Shaping a nanobody against bacterial Immunity protein 74

The starting design is a 116-residue nanobody set against Immunity protein 74, a bacterial protein of which the sequence here may be a single domain. All structures and binding outcomes below are computational estimates, and none has been measured.

Target sequence: MKITGTSSYILIEVDNKVVKVQGELLVNGFAAYTDTMKNWEPPHEKEVIDSAMKQKIIQEALDYTKDFQFKIEFV

Starting design: EVQLVESGGGLVQPGRSLTLSCAASGFAVSTLLMGWYRQAPGKQRELVAAIEGQIIIYADSVKGRFTISRDNAKNSIYLQMNSLRPEDTALYYCAALDTTLGRIYWGQGTQVTVSS

Predicted starting complex, target first:
């Protein structure tokens, strides 16, 4: 799973699509605001991220980072 | 004993490139959250880039110009700095975060000066 970002957002790649999740950088991770997960990034911006897909993305990100120092908190 | 040793700093003209290196000892770079920080005179130390696994974070001011990378075989991280600007002038530090111990390990820093 590829995760990139800055102090104000992360980009999570799932199934060759990217979602931008706004949030706050922490000393050991990122606090991701789940209500900002609405649409995929271009070229898939017309596809909505429904509740089931949102939970899938969250679970995959939590599974990927479970043994990392860098932790994502979905709030 | 954990040690981080930075190298590759120098004086360069605006628009040019530099590569910083950080050699680690006492731990494997693959096991911790590794990063580059910088501190300009009179300013607070700020994050430049961080890496763990395929997670990569950049400061907004350097995204698209700087690239962090890791070489596990050499136990090192790197910072490729392209399109350097005078505001990139700072002392650059390598850092390793170990949340299990609640510690941040710092190198001595390497100076980067961008001036005409």

Numbering runs sequentially along each chain and follows no antibody scheme. The binder's second recognition loop, CDR2, lies along a target strand, where binder Gln54, Ile56 and Tyr58 form backbone hydrogen bonds with target Ile3 and Gly5. Between them, binder Ile55 and Ile57 cover a hydrophobic patch that includes target Ile3, Leu25, Phe68 and Phe70. Binder Leu32 and Leu33 in CDR1, Glu52 in CDR2 and Thr99 in CDR3 gather around target Gln69, while framework residues Asp60 and Lys63 meet target Thr6.

Each design is made from the current lead, initially the starting design, and compared with it. Mutations are always in the binder.

1. Isoleucine 55 to glutamate is paired with threonine 99 to valine. Ile55 rests against target Ile3, Phe68 and Phe70, while Thr99 touches target Asn28 and hydrogen-bonds to Gln69. The binder bearing these mutations is predicted to engage the target far less tightly than the current lead does. No reliable pose emerges. Glutamate probably brings a charge into the hydrophobic patch, and valine lacks threonine's hydroxyl, so either could be responsible.

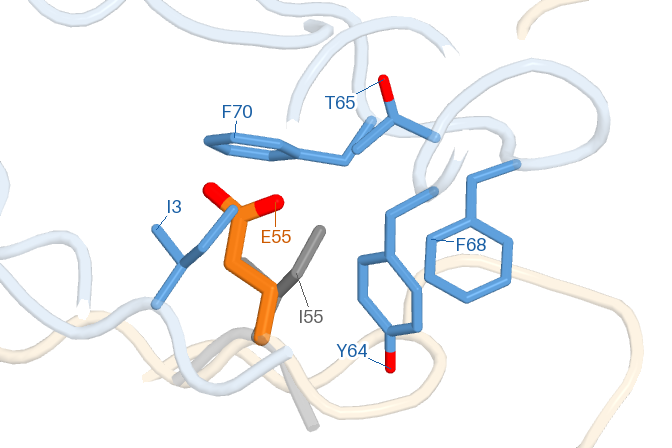
Isoleucine 55 to glutamate, overlaid on the earlier pose near target Ile3, Phe68 and Phe70, with the old side chain gray, the new one orange and target residues blue. Throughout, dashed lines are the polar contacts of just the one model drawn; the discussion ignores those that don't recur across predictions.

2. Tyrosine 58 to phenylalanine comes with isoleucine 104 to phenylalanine. Tyr58 pairs with the backbone of target Gly5, and Ile104 in CDR3 only grazes target Val27. Introduced into the binder, the mutations give a predicted affinity that is improved, and this design becomes the current lead. Phe58 keeps the backbone bond, and Phe104 settles against Val27. The added hydrophobic contact or the removal of the hydroxyl may help, but this design cannot separate them.

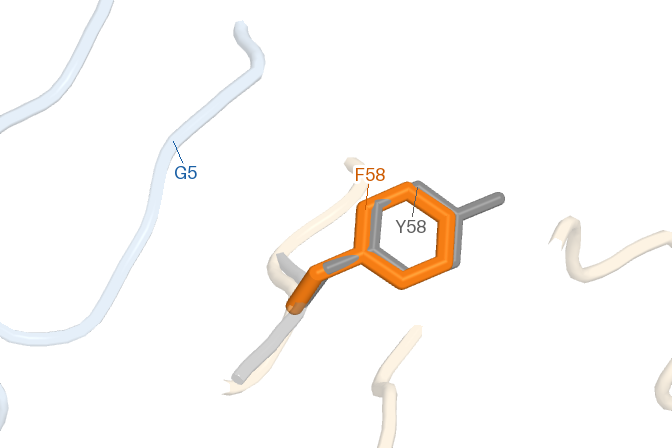
Tyrosine 58 to phenylalanine, beside target Gly5.

3. Leucine 32 to valine accompanies glutamine 54 to histidine. Leu32 touches target Gln69, and in the current lead Gln54 donates a side-chain hydrogen bond to the backbone of target Met1. Modelled binding under these mutations is impaired. Val32 still touches Gln69, while His54 keeps only its backbone bonds. Binder Leu33 gains a backbone bond to Gln69 as Thr99 loses one, Leu97 shifts from target Asn28 to Gln69, and Phe104 leaves target Val27. This rearrangement of CDR3 contacts may be the cost.

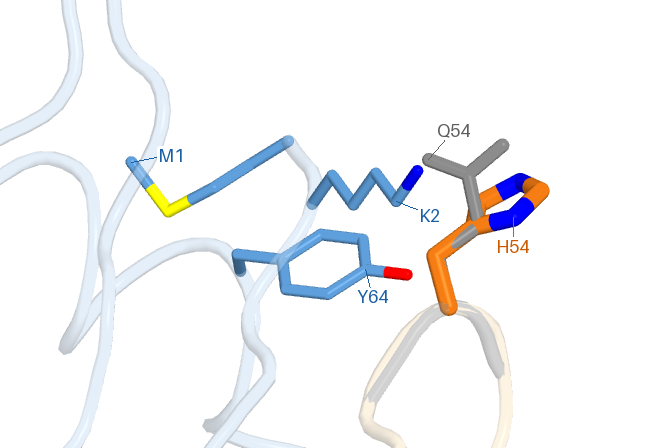
Glutamine 54 to histidine, with target Met1, Lys2 and Tyr64.

4. Glutamine 54 to glycine and phenylalanine 104 to glutamine replace side chains that reach target Met1 and Val27, respectively. The variant's computed affinity is roughly maintained, and the current lead stays. Gly54 loses the Met1 bond but keeps backbone bonds to target Ile3 and Tyr64, while Gln104 merely brushes Val27. Neither old side chain seems essential, although opposing effects could be cancelling.

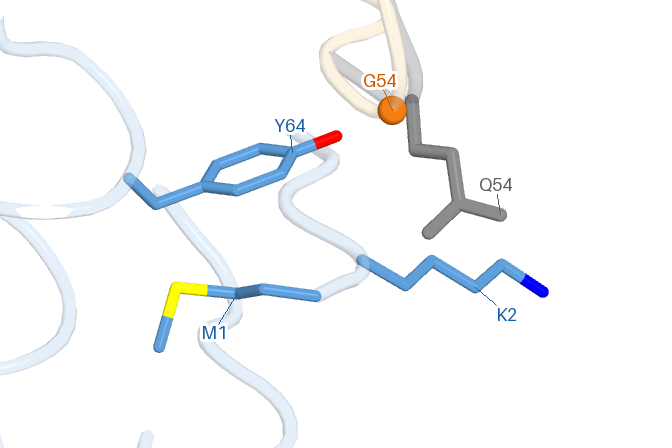
Glutamine 54 to glycine, with target Met1, Lys2 and Tyr64.

5. Leucine 33 to methionine joins glutamine 54 to arginine. Leu33 lies against target Gln69 and Phe70, and Gln54 bonds to target Met1. The predicted effect is strongly unfavorable for binding. Met33 keeps the same partners, and Arg54 retains the backbone bonds. The Met1 bond goes, but design 4 tolerates that, so the contacts do not explain the drop.

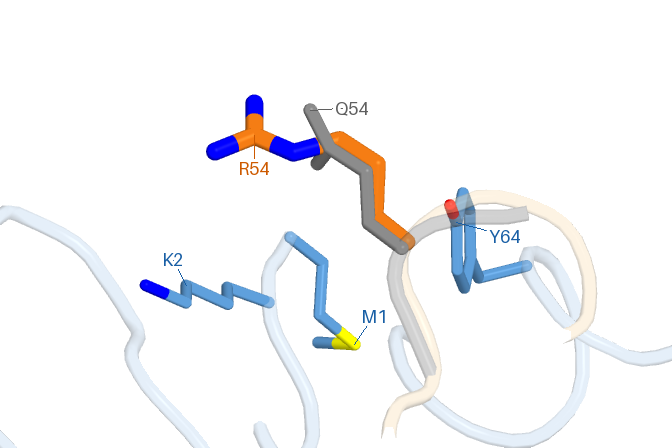
Glutamine 54 to arginine, with target Met1, Lys2 and Tyr64.

6. Leucine 33 to isoleucine is combined with isoleucine 55 to proline. Leu33 meets target Gln69 and Phe70, while Ile55 sits among target Ile3, Tyr64, Phe68 and Phe70. In this variant, the modelled interaction is greatly weakened, and the binder's placement is uncertain. Proline may distort the CDR2 strand, and isoleucine, which branches nearer the backbone than leucine, may fit poorly at position 33.

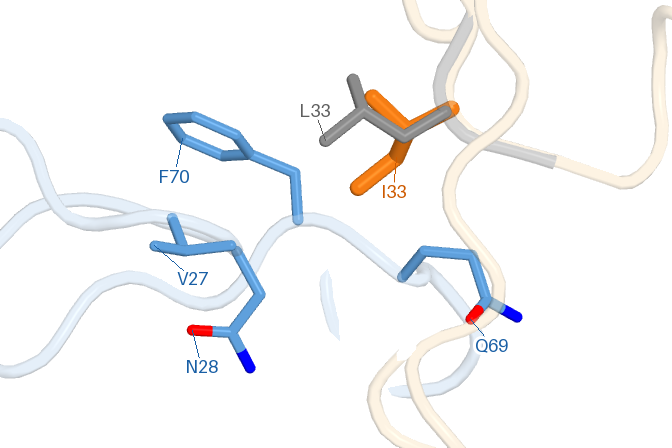
Leucine 33 to isoleucine, overlaid on the earlier pose near target Gln69 and Phe70.

7. Isoleucine 56 to proline comes with leucine 97 to arginine. Ile56 pairs with the backbone of target Ile3 and Gly5, and Leu97 in CDR3 leans on target Val27 and Asn28. The binder bearing both is expected to engage the target far less tightly than the current lead does. No dependable complex is found. Proline lacks the amide hydrogen used in strand pairing, a likely problem, and arginine's charge may be unwelcome beside Val27.

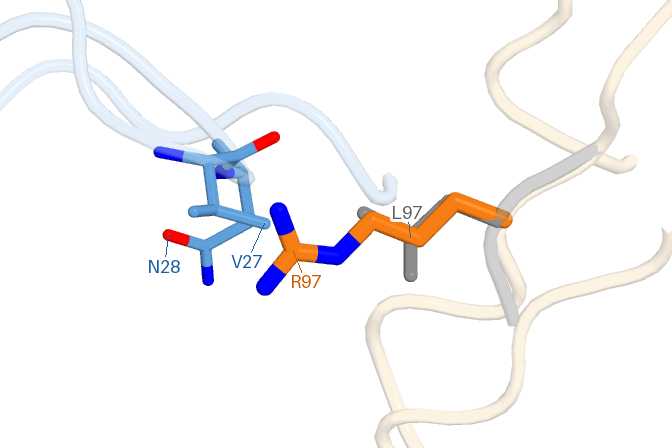
Leucine 97 to arginine, overlaid on the earlier pose near target Val27 and Asn28.

8. Isoleucine 56 to proline now accompanies isoleucine 57 to glutamine. Ile56 pairs with the target strand, and Ile57 covers target Gly5, Thr6, Leu25 and Phe70. Together, the mutations give a computed affinity that is severely compromised, with no trustworthy pose. Proline is again a suspect, and a polar amide is probably ill suited to the hydrophobic patch.

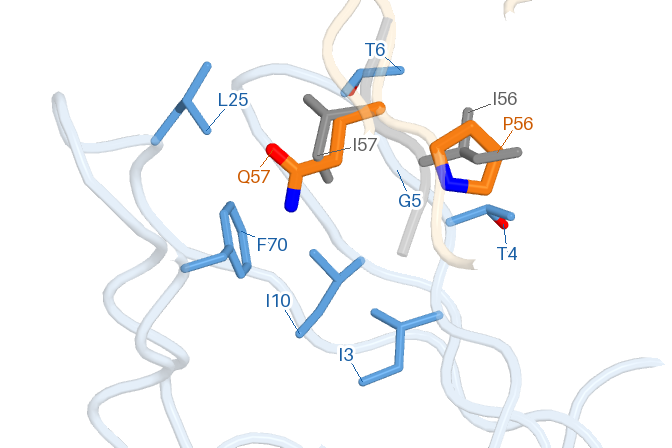
Isoleucine 56 to proline and isoleucine 57 to glutamine, with target Ile3, Gly5, Leu25 and Phe70.

9. Glutamate 52 to phenylalanine is paired with glycine 53 to glutamate. Glu52 touches target Phe68 and hydrogen-bonds to the backbone of Gln69 and Phe70, while Gly53 skims target Tyr64 and Phe68. Predicted binding under these mutations is greatly impaired, and the pose is unresolved. Phenylalanine cannot replace the carboxylate's hydrogen bonds, and position 53 may have little room for a side chain.

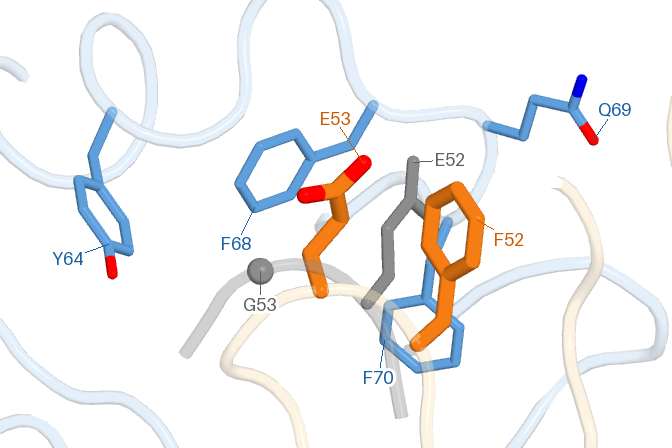
Glutamate 52 to phenylalanine and glycine 53 to glutamate, with target Tyr64, Phe68, Gln69 and Phe70.

10. Phenylalanine 58 to threonine joins leucine 97 to threonine. Phe58 pairs with target Gly5, and Leu97 contacts target Val27 and Asn28. The variant's predicted affinity decreases sharply. Thr58 keeps the backbone bond, but Thr97 gives up leucine's partners and only grazes target Gln69. Binder Gln54 also loses its bond to target Met1, and binder Lys63 its packing against target Thr6. Reduced hydrophobic bulk at either mutated site is a plausible cause.

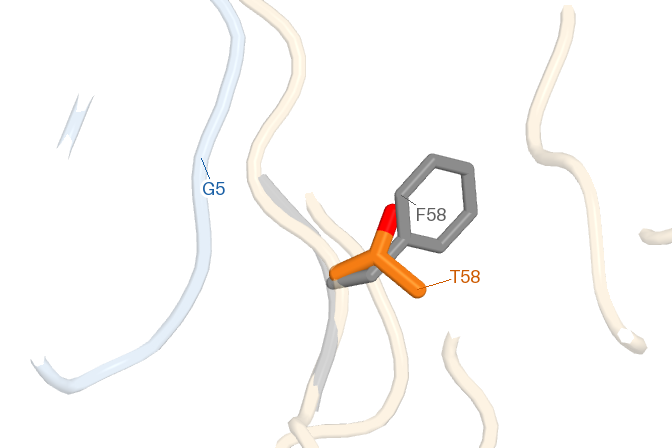
Phenylalanine 58 to threonine, beside target Gly5.

11. Isoleucine 57 to serine comes with phenylalanine 104 to tryptophan. Ile57 reaches target Leu25 and Phe70, and Phe104 rests on target Val27. The computed effect is strongly unfavorable for binding, and no clear docking arrangement results. Serine probably leaves the hydrophobic patch underfilled, though the larger ring at position 104 could also interfere.

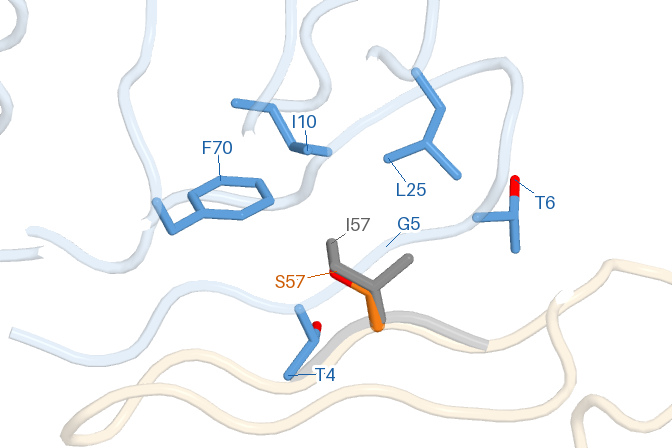
Isoleucine 57 to serine, overlaid on the earlier pose near target Gly5, Leu25 and Phe70.

12. Leucine 33 to phenylalanine and isoleucine 57 to leucine change residues that both touch target Phe70. In this variant, the predicted interaction is greatly weakened, and the binder cannot be placed reliably. Both replacements are hydrophobic, which suggests that size or branching matters at one or both positions.

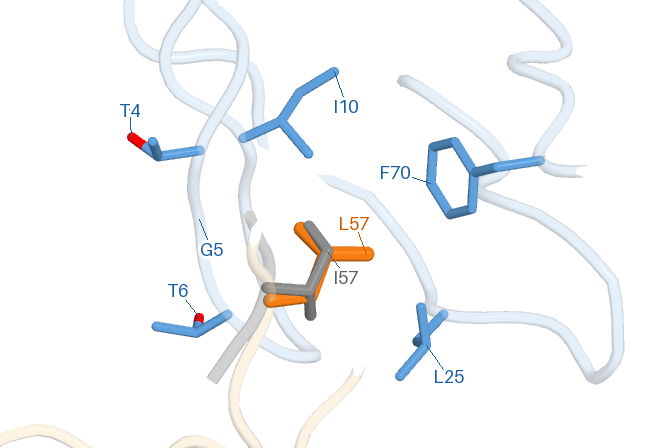
Isoleucine 57 to leucine, with target Gly5, Leu25 and Phe70.

13. Leucine 33 to asparagine accompanies glutamate 52 to threonine. Leu33 lies against target Gln69 and Phe70, whose backbone Glu52 holds. The binder bearing these mutations is predicted to engage the target far less tightly than the current lead does. Its pose is uncertain. Asparagine may be too polar beside Phe70, and threonine too short to reach the loop's backbone.

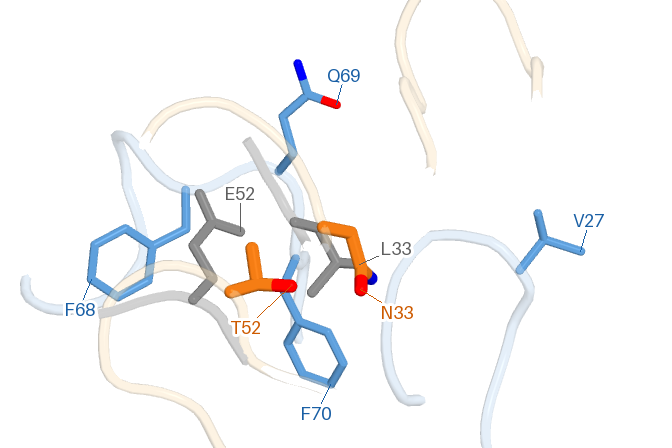
Leucine 33 to asparagine and glutamate 52 to threonine, with target Phe68, Gln69 and Phe70.

14. Glutamate 52 to tyrosine and threonine 99 to valine replace residues that both hydrogen-bond to target Gln69. Introduced together, they give a modelled affinity that is severely compromised, without a credible pose. A bulky phenol is a poor mimic of a carboxylate, and valine copies threonine's shape without its polarity. The polar grip on this target loop probably suffers.

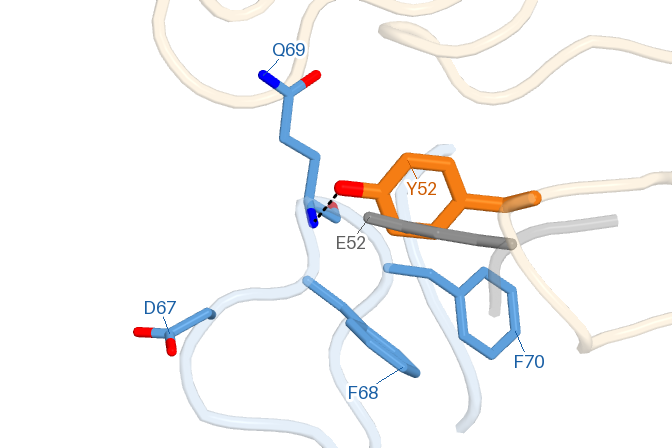
Glutamate 52 to tyrosine, with target Asp67, Phe68, Gln69 and Phe70.

15. Glycine 53 to valine is combined with isoleucine 56 to alanine. Gly53 lightly touches target Tyr64 and Phe68, and Ile56 pairs with target Ile3 and Gly5. Computed binding under these mutations is greatly impaired. Val53 presses on Phe68 and Ala56 keeps the pairing, but binder Gln54 loses its bonds to target Met1 and Tyr64, and binder Leu33 leaves target Gln69. Valine may displace the turn, while alanine may support a strand less well.

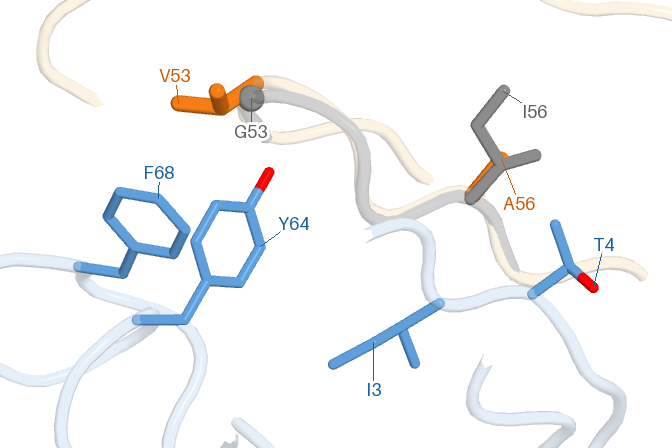
Glycine 53 to valine and isoleucine 56 to alanine, with target Ile3, Thr4, Tyr64 and Phe68.

16. Phenylalanine 58 to tyrosine joins phenylalanine 104 to glutamine. The old residues contact target Gly5 and Val27, respectively. The variant's expected affinity decreases. Tyr58 keeps the backbone bond, Gln104 finds no lasting partner, and binder Ile57 loses target Leu25. Since design 4 tolerates Gln104, the result hints that position 58 prefers phenylalanine, although Gly54 may be compensating in that earlier design.

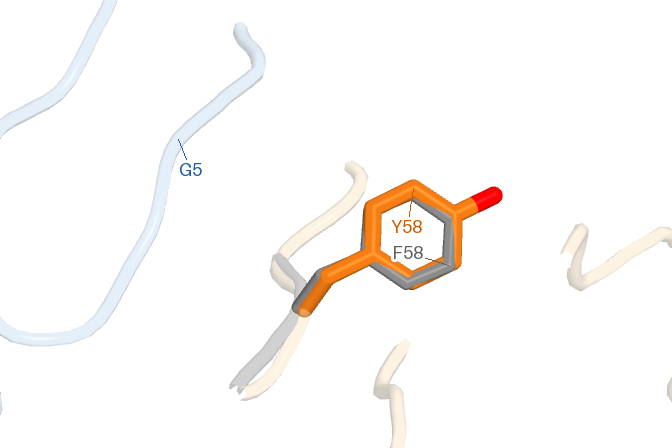
Phenylalanine 58 to tyrosine, beside target Gly5.

17. Glutamine 54 to glycine comes with isoleucine 56 to threonine. Both old residues pair with the target strand, and Gln54 also bonds to target Met1 and Tyr64. The predicted effect is favorable for binding, and this design becomes the current lead. The backbone bonds persist, Thr56 adds a hydrogen bond to target Thr4, and binder Phe58 now rests against Thr4 too. The Met1 bond is lost, as are the contacts of binder Leu33 with target Gln69 and binder Ile57 with target Thr6. Threonine plausibly helps by adding a hydroxyl while keeping strand-friendly branching, but glycine may contribute as well.

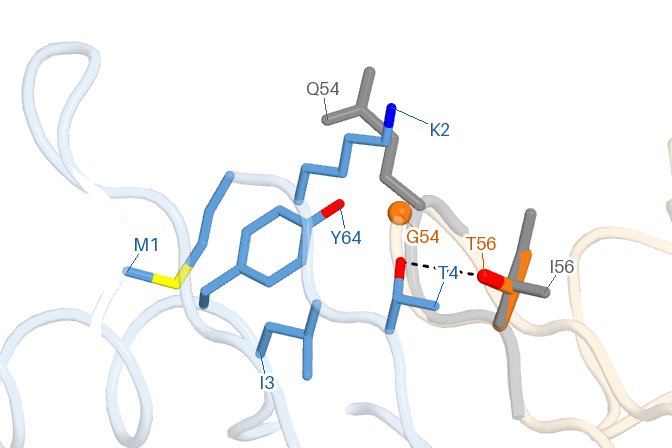
Glutamine 54 to glycine and isoleucine 56 to threonine, with target Met1, Ile3, Thr4 and Tyr64.

18. Glutamate 52 to arginine is paired with isoleucine 57 to phenylalanine. Glu52 holds the backbone of target Gln69 and Phe70, and Ile57 covers target Gly5, Leu25 and Phe70. In this variant, the modelled interaction is greatly weakened, and no reliable pose remains. Arginine swaps a hydrogen-bond acceptor for a donor of opposite charge, and the aromatic ring may overfill its site. Either could account for the loss.

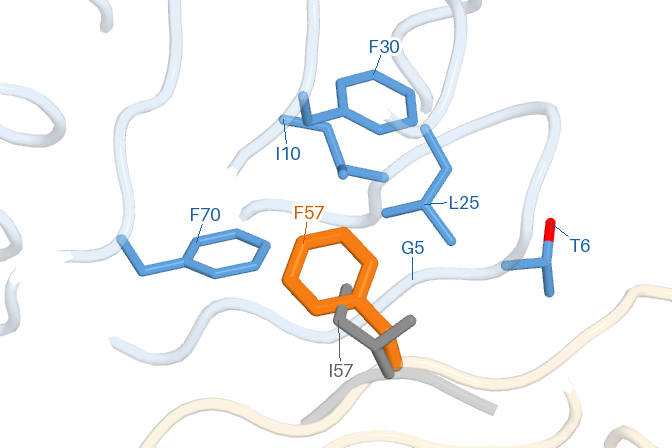
Isoleucine 57 to phenylalanine, with target Gly5, Leu25, Phe30 and Phe70.

The best design overall is design 17, with predicted binding far better than the start's and a confidently modelled interface. It carries tyrosine 58 to phenylalanine and isoleucine 104 to phenylalanine from design 2, plus glutamine 54 to glycine and isoleucine 56 to threonine.

Final design: EVQLVESGGGLVQPGRSLTLSCAASGFAVSTLLMGWYRQAPGKQRELVAAIEGGITIFADSVKGRFTISRDNAKNSIYLQMNSLRPEDTALYYCAALDTTLGRFYWGQGTQVTVSS

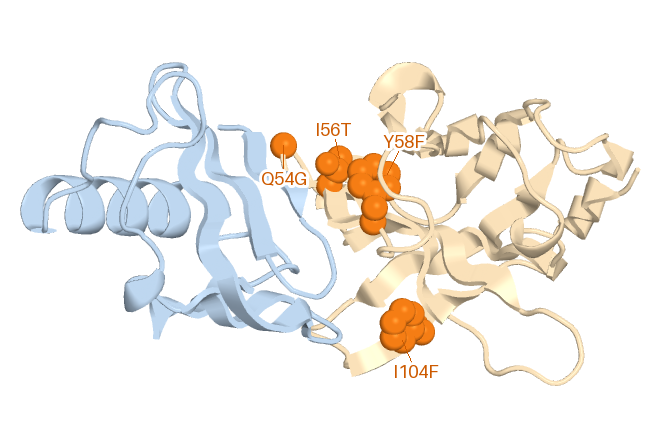
The whole final complex, with the target pale blue, the binder pale orange and side chains that differ from the start as orange spheres.

The predictions favor a binder whose CDR2 backbone pairs with the target strand from Ile3 to Gly5, with isoleucines at 55 and 57 covering the hydrophobic patch around target Phe70. Along that stretch they favor glycine at 53 and 54, threonine at 56 to hydrogen-bond with target Thr4, and phenylalanine at 58. Against the target's loops, they favor keeping binder Glu52 and Thr99 for hydrogen bonds, and Leu33 and Leu97 for nonpolar packing. Binder Phe104 adds contact with target Val27 but appears more replaceable.

Because the mutations come in pairs, these individual preferences remain inferences. The predictions disfavor designs with proline in the paired strand, polar or charged residues on the hydrophobic patch, larger residues at 53, histidine or arginine at 54, or a replacement for Glu52. Even hydrophobic swaps at 33 and 57 appear only in designs predicted to bind far worse, so shape seems to matter there as well as chemistry.